The starting design is an antibody Fv set against a bacterial DUF6566 domain-containing protein.

Target: MQYFKGRSHAMNGIPYKGYEIRPTPMQLADTGEWNMELYISKDSGNEITERKFSAGNTFTTKEEAIQHCINFGKQIIDGKSENCTVADL

Starting design: VH: QVQLQQSGPEDVKPGASVKISCKASGYSISSSSARWNWVKQSPGKGLEWLAHIFANGYPFYNPSLKSRATLTVDKSSSTVYLELRSLTSEDSSVYYCARGDREDGSYNMDYWGQGTTVTVSS VL: DIVMTQTPSSLPVSLGDQASISCRSSQSLLTDNGLNLLEWYLQKPGQSPKLLIYKASTLASGVPDRFSGSGSGTDFTLKISRVEAEDLGIYYCFQSLYGIYTFGAGTKLELK

Here is the predicted structure of the unmutated complex.
Amino acid sequence: MQYFKGRSHAMNGIPYKGYEIRPTPMQLADTGEWNMELYISKDSGNEITERKFSAGNTFTTKEEAIQHCINFGKQIIDGKSENCTVADL
Amino acid sequence: QVQLQQSGPEDVKPGASVKISCKASGYSISSSSARWNWVKQSPGKGLEWLAHIFANGYPFYNPSLKSRATLTVDKSSSTVYLELRSLTSEDSSVYYCARGDREDGSYNMDYWGQGTTVTVSS
Amino acid sequence: DIVMTQTPSSLPVSLGDQASISCRSSQSLLTDNGLNLLEWYLQKPGQSPKLLIYKASTLASGVPDRFSGSGSGTDFTLKISRVEAEDLGIYYCFQSLYGIYTFGAGTKLELK
Repeated sequence: MQYFKGRSHAMNGIPYKGYEIRPTPMQLADTGEWNMELYISKDSGNEITERKFSAGNTFTTKEEAIQHCINFGKQIIDGKSENCTVADL
Repeated sequence: QVQLQQSGPEDVKPGASVKISCKASGYSISSSSARWNWVKQSPGKGLEWLAHIFANGYPFYNPSLKSRATLTVDKSSSTVYLELRSLTSEDSSVYYCARGDREDGSYNMDYWGQGTTVTVSS
Repeated sequence: DIVMTQTPSSLPVSLGDQASISCRSSQSLLTDNGLNLLEWYLQKPGQSPKLLIYKASTLASGVPDRFSGSGSGTDFTLKISRVEAEDLGIYYCFQSLYGIYTFGAGTKLELK
């Protein structure tokens, strides 16, 4: 059973190739580790579409989790992830 | 007991690529808690952490690699790969793989391969 | 990047001496959970590195108790109470807290 102890929804996004990567890692209550959870959004001028991604990885610190969220988000946008895509946004 | 066996030495020209393998035995590489690290050792510079990959295929790279590296994992053969492209003489080094399994909040590199010597010469 | 500064770079000893090696990090390695994510590795001549100590002070399996680690935050120390011939080699500290992990430059423990 996983418990979340916090949420980083005030985090500003990182622009990348026309998208915005927004890390939202949550602390797991049982281990104290931070999950790799993020949103990628695209602003087409009239609407903003977004999708949530996670990969099951966890990290010891929030700062490390944020770094990996950004890194993973860039990999998804670049088409280098087998299971995750934003090509349809 | 866990053992990491690396592929043999590489002697290559500048501009070439190499693909180094690291085969794990005595341990399931499918564990999601372990990180599979690559560490470079060049003469006069000591040890440099290069990258790690998890069993789910998520890699993370030191920017010092300048996007010239690709890590992959093959669960069916319990093998992790490091591909280095566009080699220069600065890449002449010994390359180690190392398991970083989670141990009470840390990812200690507790088992190391024997190292793979890469020599880049013109 | 976190800079790991080891001193000294070379430490000449006689067998049986006490030895002490310092490692300083440019940022604190102490987690909110009270863990110091600092490791020590020994590389003997012609061998791969071997884990000696993790979490600053916890001895890895099979490491003799003449080795000890201490420190917290930014300043860490490895001590050997009685140096033996098998202890000669290069000692590296390593931080595993921030995403770009870094080694110190190493300390060579060698005979006088």

Binder residues are marked HC (heavy chain) or LC (light chain) and numbered sequentially along each chain; unmarked residues belong to the target. All the structures are models, and every binding outcome is a prediction drawn from them.

CDR-H2 lies across a strand and a helix of the target, with HC Phe54 on Asn57 and Phe59, and HC Tyr58 and HC Phe60 against His68 and Asn71. HC Arg35 forms a salt bridge with Glu64, and HC Arg102 with Glu33. The light chain meets Thr60, Thr61 and the helix at Glu64 and Gln67.

## Mutant 1: HC Asn56→Arg

The modelled interface after HC Asn56→Arg is plausibly far less stable. The asparagine hydrogen-bonds to Asn57 and the Ala55 backbone, whereas the mutant cannot be placed reliably on the target. Arginine may be too long for this close polar fit.

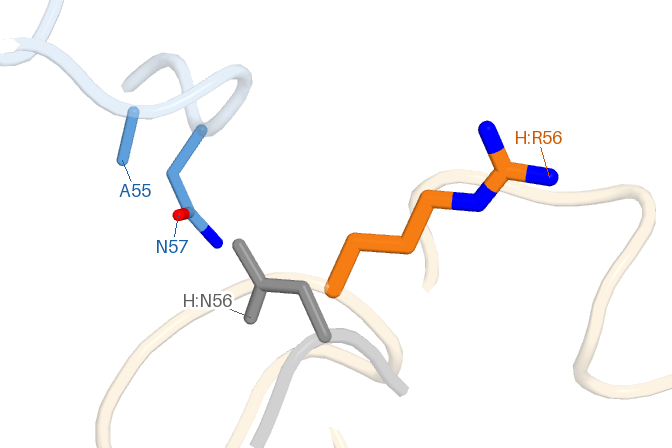
HC Asn56→Arg beside Ala55 and Asn57, with the old side chain gray, the new one orange and target residues blue. These views use one predicted model apiece and draw its polar contacts as dashes; the text follows the consensus of the predictions, so the two can differ.

## Mutant 2: LC Gly99→Lys

Against the current lead, still the starting design, LC Gly99→Lys is predicted to bind far worse. The glycine backbone hydrogen-bonds to Gln67; with lysine, no convincing complex emerges. There may be little room for a long, charged side chain against the helix.

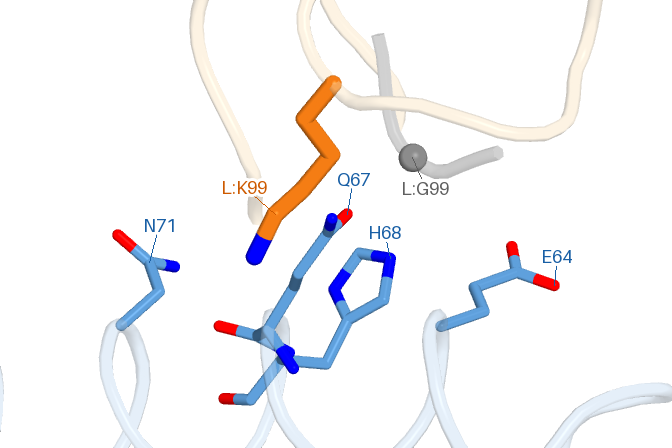
LC Gly99→Lys with Glu64, Gln67, His68 and Asn71.

## Mutant 3: HC Tyr107→Glu + LC Tyr101→His

For predicted binding, HC Tyr107→Glu + LC Tyr101→His is strongly detrimental. The tyrosines hydrogen-bond to the Thr58 backbone and Glu64, respectively, and without them the binding mode is uncertain. Glutamate may be unwelcome near Glu33, but neither mutation can be blamed alone.

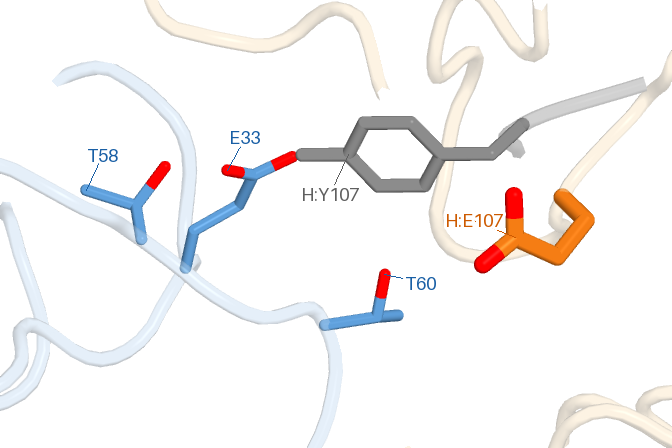
HC Tyr107→Glu with Glu33, Thr58 and Thr60.

## Mutant 4: HC Phe60→Tyr + HC Arg102→Asn

HC Phe60→Tyr + HC Arg102→Asn gives a computed interface that is plausibly less stable. The new tyrosine rests on His68 and Asn71 as before. HC Asn102 hydrogen-bonds to Glu33 but loses arginine's salt bridge and packing there, and its bond to Thr58, while HC Tyr107 gains contacts with Phe59 and Thr60. The lost charge is a possible cause, though it is not isolated.

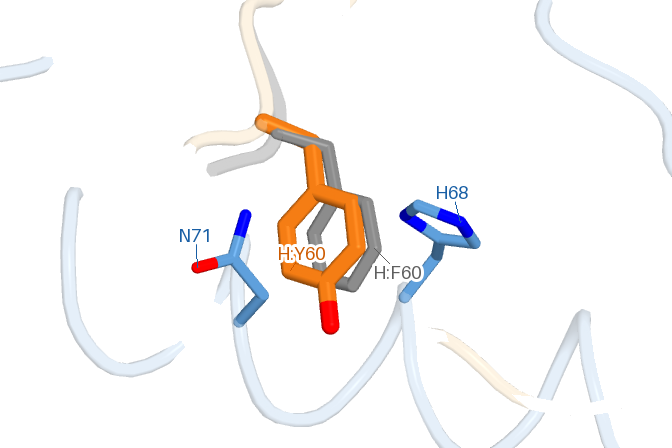
HC Phe60→Tyr beside His68 and Asn71.

## Mutant 5: LC Leu97→Tyr

Set against the current lead, LC Leu97→Tyr is predicted to bind better, and it is carried forward. Leucine leans only on Thr61; tyrosine also reaches Glu63 and hydrogen-bonds to Thr61 through its backbone. The broad ring probably covers this patch more fully. Elsewhere, HC Tyr107 engages Glu33 and LC Tyr101 settles against Glu64, while HC Arg102 releases Thr58.

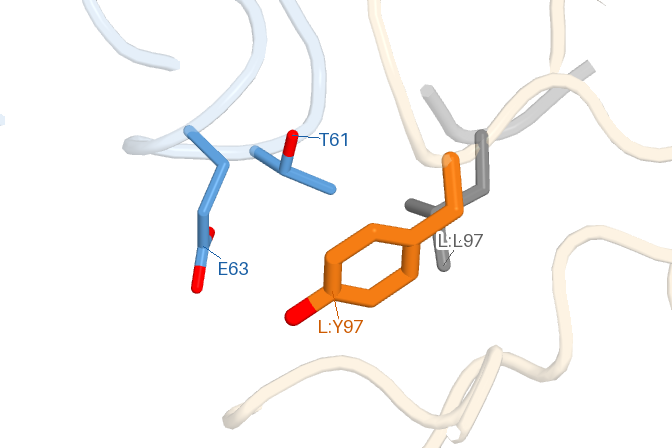
LC Leu97→Tyr beside Thr61 and Glu63.

## Mutant 6: HC Phe60→Gln

HC Phe60→Gln is detrimental to modelled binding. Glutamine only grazes His68 and Asn71, where phenylalanine lies snugly, and other heavy-chain contacts with Asn57, Thr60 and Glu33 drop away. This helix face seems to favor a flat ring over a flexible amide.

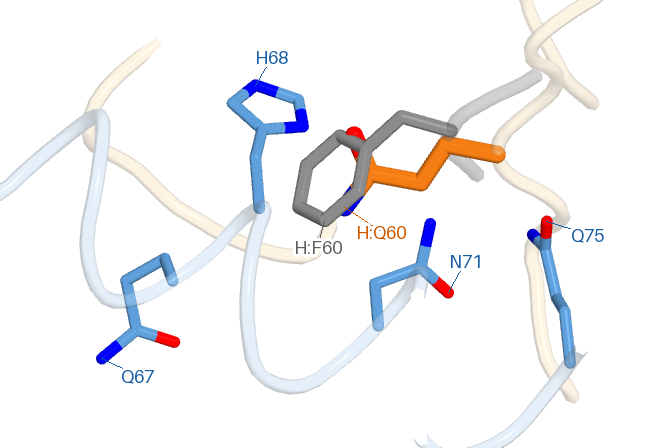
HC Phe60→Gln with Gln67, His68, Asn71 and Gln75.

## Mutant 7: LC Tyr97→Ser

After LC Tyr97→Ser, the predicted interface is plausibly less stable. Serine hardly reaches Thr61 and leaves Glu63 altogether. LC Thr31 and LC Asn33 pick up Thr61 and Thr60, apparently without making up for the ring.

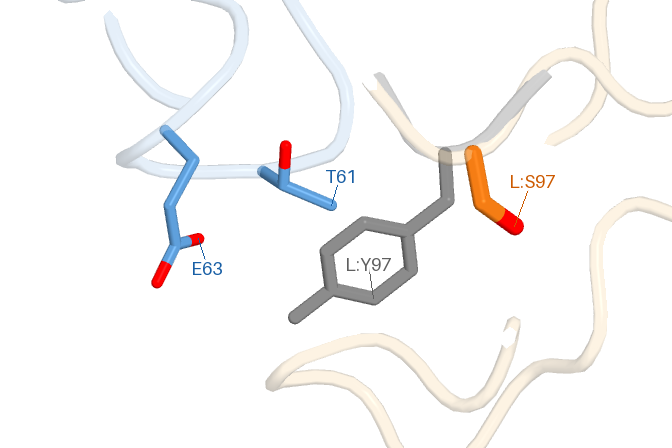
LC Tyr97→Ser beside Thr61 and Glu63.

## Mutant 8: HC Asn56→Ser + LC Tyr98→Phe

Compared with the current lead, HC Asn56→Ser + LC Tyr98→Phe is expected to bind far worse. Serine loses the hydrogen bond to Asn57, while phenylalanine extends the packing at LC position 98 from Glu63 to Glu64 and Gln67. HC Tyr107 also lifts off Glu33. I suspect the shortened HC side chain, though the pair cannot be separated.

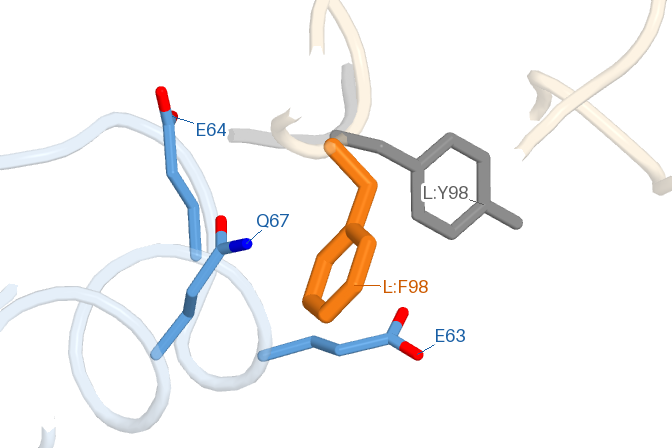
LC Tyr98→Phe with Glu63, Glu64 and Gln67.

## Mutant 9: LC Tyr97→Arg

The predicted effect of LC Tyr97→Arg is strongly detrimental. Despite its complementary charge, arginine merely brushes Glu63 and abandons Thr61. LC Asp32 ends up near the like-charged Glu63, and HC Tyr107 loses Glu33. Shape seems to matter more than charge here.

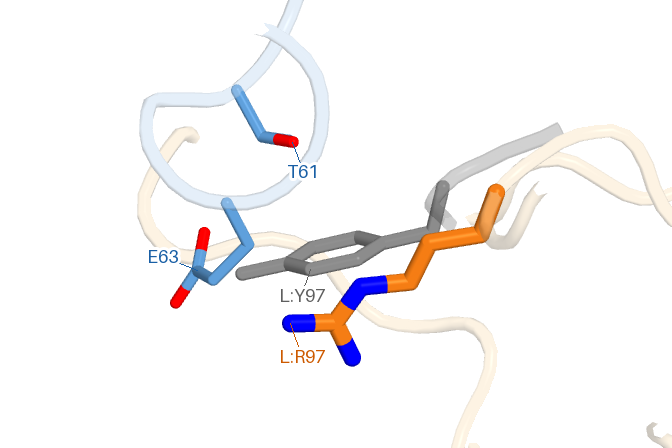
LC Tyr97→Arg beside Thr61 and Glu63.

## Mutant 10: HC Asn56→Phe

With HC Asn56→Phe, the modelled interface is plausibly far less stable. The ring cannot reproduce the amide's hydrogen bond to Asn57, and no dependable placement is found. Taken with arginine and serine, this suggests a need for asparagine's particular length and polarity.

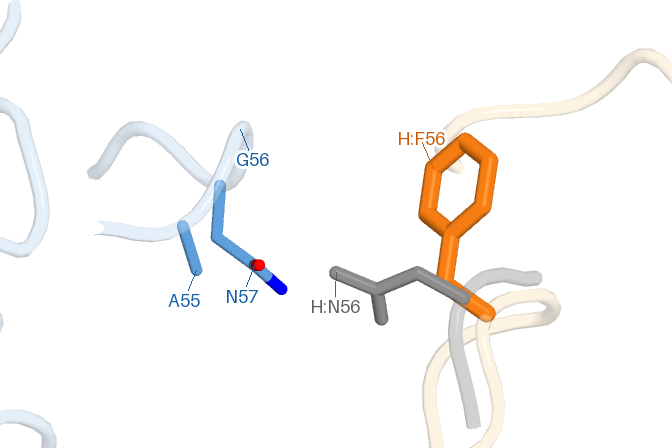
HC Asn56→Phe with Ala55, Gly56 and Asn57.

## Mutant 11: HC Tyr107→Leu

Measured against the current lead in the models, HC Tyr107→Leu is predicted to bind worse. Tyrosine lies against Glu33 and hydrogen-bonds to it; leucine holds no lasting contact, probably lacking both the reach and the hydroxyl. HC Tyr58 also trades packing on Gln75 for Asn57.

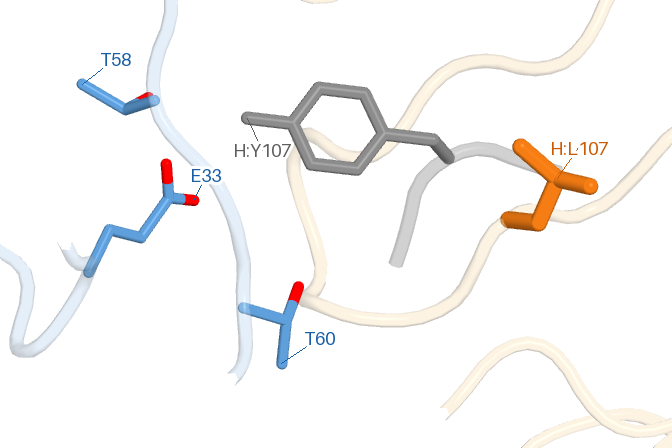
HC Tyr107→Leu with Glu33, Thr58 and Thr60.

## Mutant 12: HC Tyr58→Phe

For computed binding, HC Tyr58→Phe is about neutral, and the current lead keeps tyrosine. Phenylalanine stays on Met36 and Phe72 but gives up the hydrogen bonds to His68 and Asn71 and the packing on His68 and Gln75. HC Pro59 loses its bond to Gln75, while HC His52 gains one to His68. The hydrophobic contact may be what counts most.

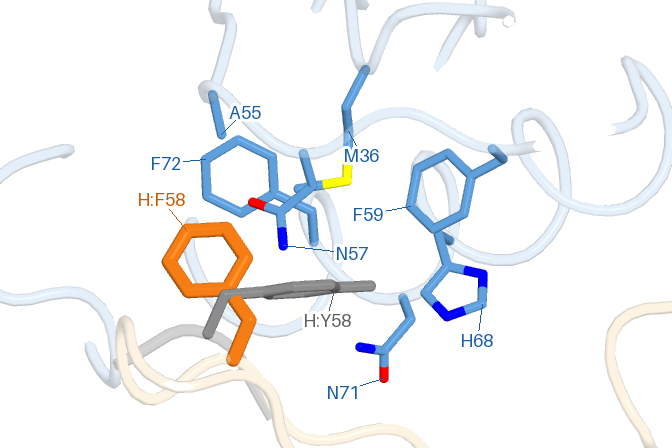
HC Tyr58→Phe among Met36, His68, Asn71 and Phe72.

## Mutant 13: LC Ser96→Arg + LC Tyr98→Val

The predicted interface after LC Ser96→Arg + LC Tyr98→Val is plausibly more stable, and both mutations join the current lead. Arginine, like serine, scarcely meets Glu64, so no salt bridge explains this. Valine keeps Glu63 and adds Gln67, LC Tyr101 gains a hydrogen bond to His68, and LC Thr31 reaches Thr61. The loop may seat better, but the credit cannot be divided.

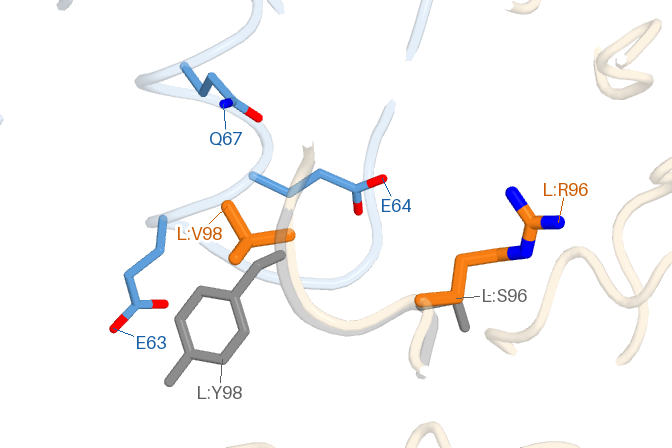
LC Ser96→Arg + LC Tyr98→Val with Glu63, Glu64 and Gln67.

## Mutant 14: HC Phe54→Val + HC Tyr58→Trp

Relative to the current lead, HC Phe54→Val + HC Tyr58→Trp is predicted to bind far worse. The original rings cover Asn57, Phe59, Met36 and Phe72, among others; the mutant finds no credible arrangement. Valine could leave a gap, tryptophan could crowd the helix, or both.

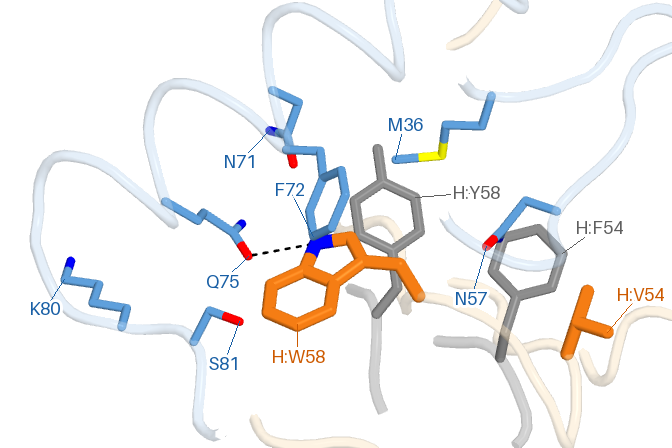
HC Phe54→Val + HC Tyr58→Trp with Met36, Asn57, Asn71, Phe72 and Gln75.

## Mutant 15: LC Tyr97→Gln

In the prediction, LC Tyr97→Gln is detrimental to binding. Tyrosine by now packs against and hydrogen-bonds to both Thr61 and Glu63, whereas glutamine only skims Glu63. LC Leu37 loses Thr60, and LC Tyr101 loosens from Glu64 and His68. Polarity alone appears not to replace the ring.

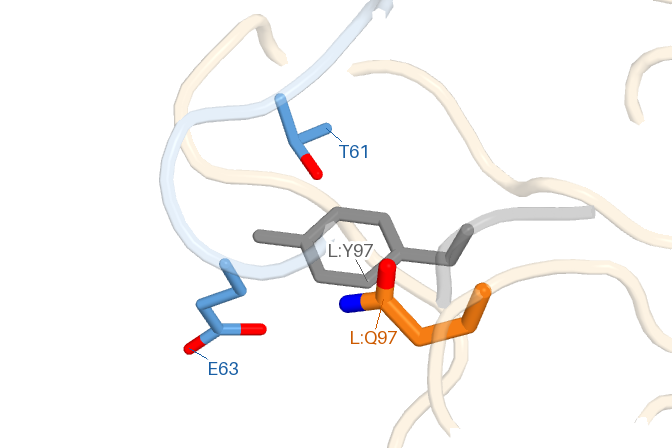
LC Tyr97→Gln beside Thr61 and Glu63.

## Mutant 16: LC Gly99→Pro

LC Gly99→Pro leaves the modelled interface plausibly more stable, and it is kept. The backbone hydrogen bond to Gln67 gives way to packing against Glu64, Gln67 and His68. HC His52 closes onto His68, while HC Phe60 loses a contact with Gln67. Unlike lysine, proline is compact, so it probably fits against the helix and may stiffen the loop.

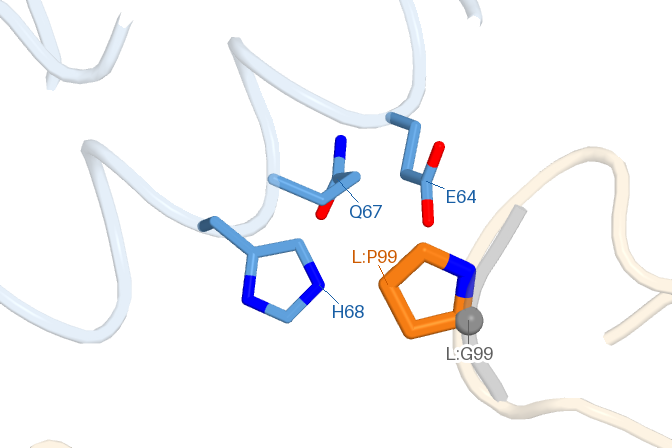
LC Gly99→Pro with Glu64, Gln67 and His68.

## What the target favors

The best design carries LC Ser96→Arg + LC Leu97→Tyr + LC Tyr98→Val + LC Gly99→Pro, all in CDR-L3. It is predicted to bind far better than the start, with a confidently modelled interface.

Final design: VH: QVQLQQSGPEDVKPGASVKISCKASGYSISSSSARWNWVKQSPGKGLEWLAHIFANGYPFYNPSLKSRATLTVDKSSSTVYLELRSLTSEDSSVYYCARGDREDGSYNMDYWGQGTTVTVSS VL: DIVMTQTPSSLPVSLGDQASISCRSSQSLLTDNGLNLLEWYLQKPGQSPKLLIYKASTLASGVPDRFSGSGSGTDFTLKISRVEAEDLGIYYCFQRYVPIYTFGAGTKLELK

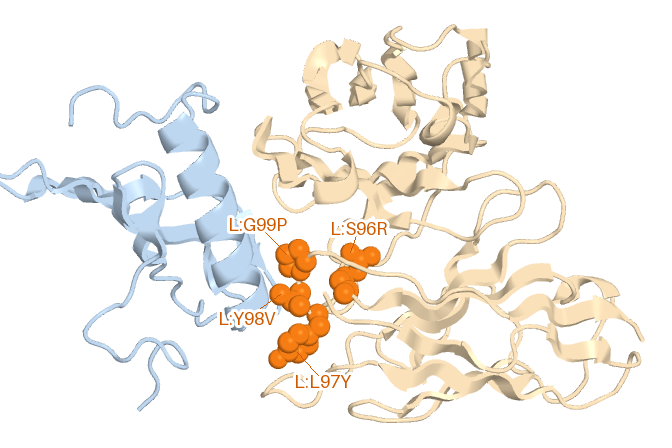
The final complex, with the target pale blue, the binder pale orange and the side chains that differ from the start as orange spheres.

On the heavy chain, the predictions favor tyrosine or phenylalanine at position 58 over Met36 and Phe72, phenylalanine at 60 against His68 and Asn71, asparagine at 56 for Asn57, and tyrosine at 107 for Glu33. HC Phe54, HC Arg102 and LC Tyr101 look worth keeping, though each was changed only in a pair. The HC Arg35 salt bridge to Glu64 persists but is untested.

On the light chain, they favor tyrosine at 97 spanning Thr61 and Glu63, and proline at 99 against the helix, with arginine at 96 and valine at 98 supported only together. They argue against replacing the rings at HC 60, HC 107 or LC 97 with non-aromatic side chains, and against long, charged residues at HC 56, LC 97 or LC 99. Although the site presents several glutamates, close packing appears to serve it better than positive charge alone.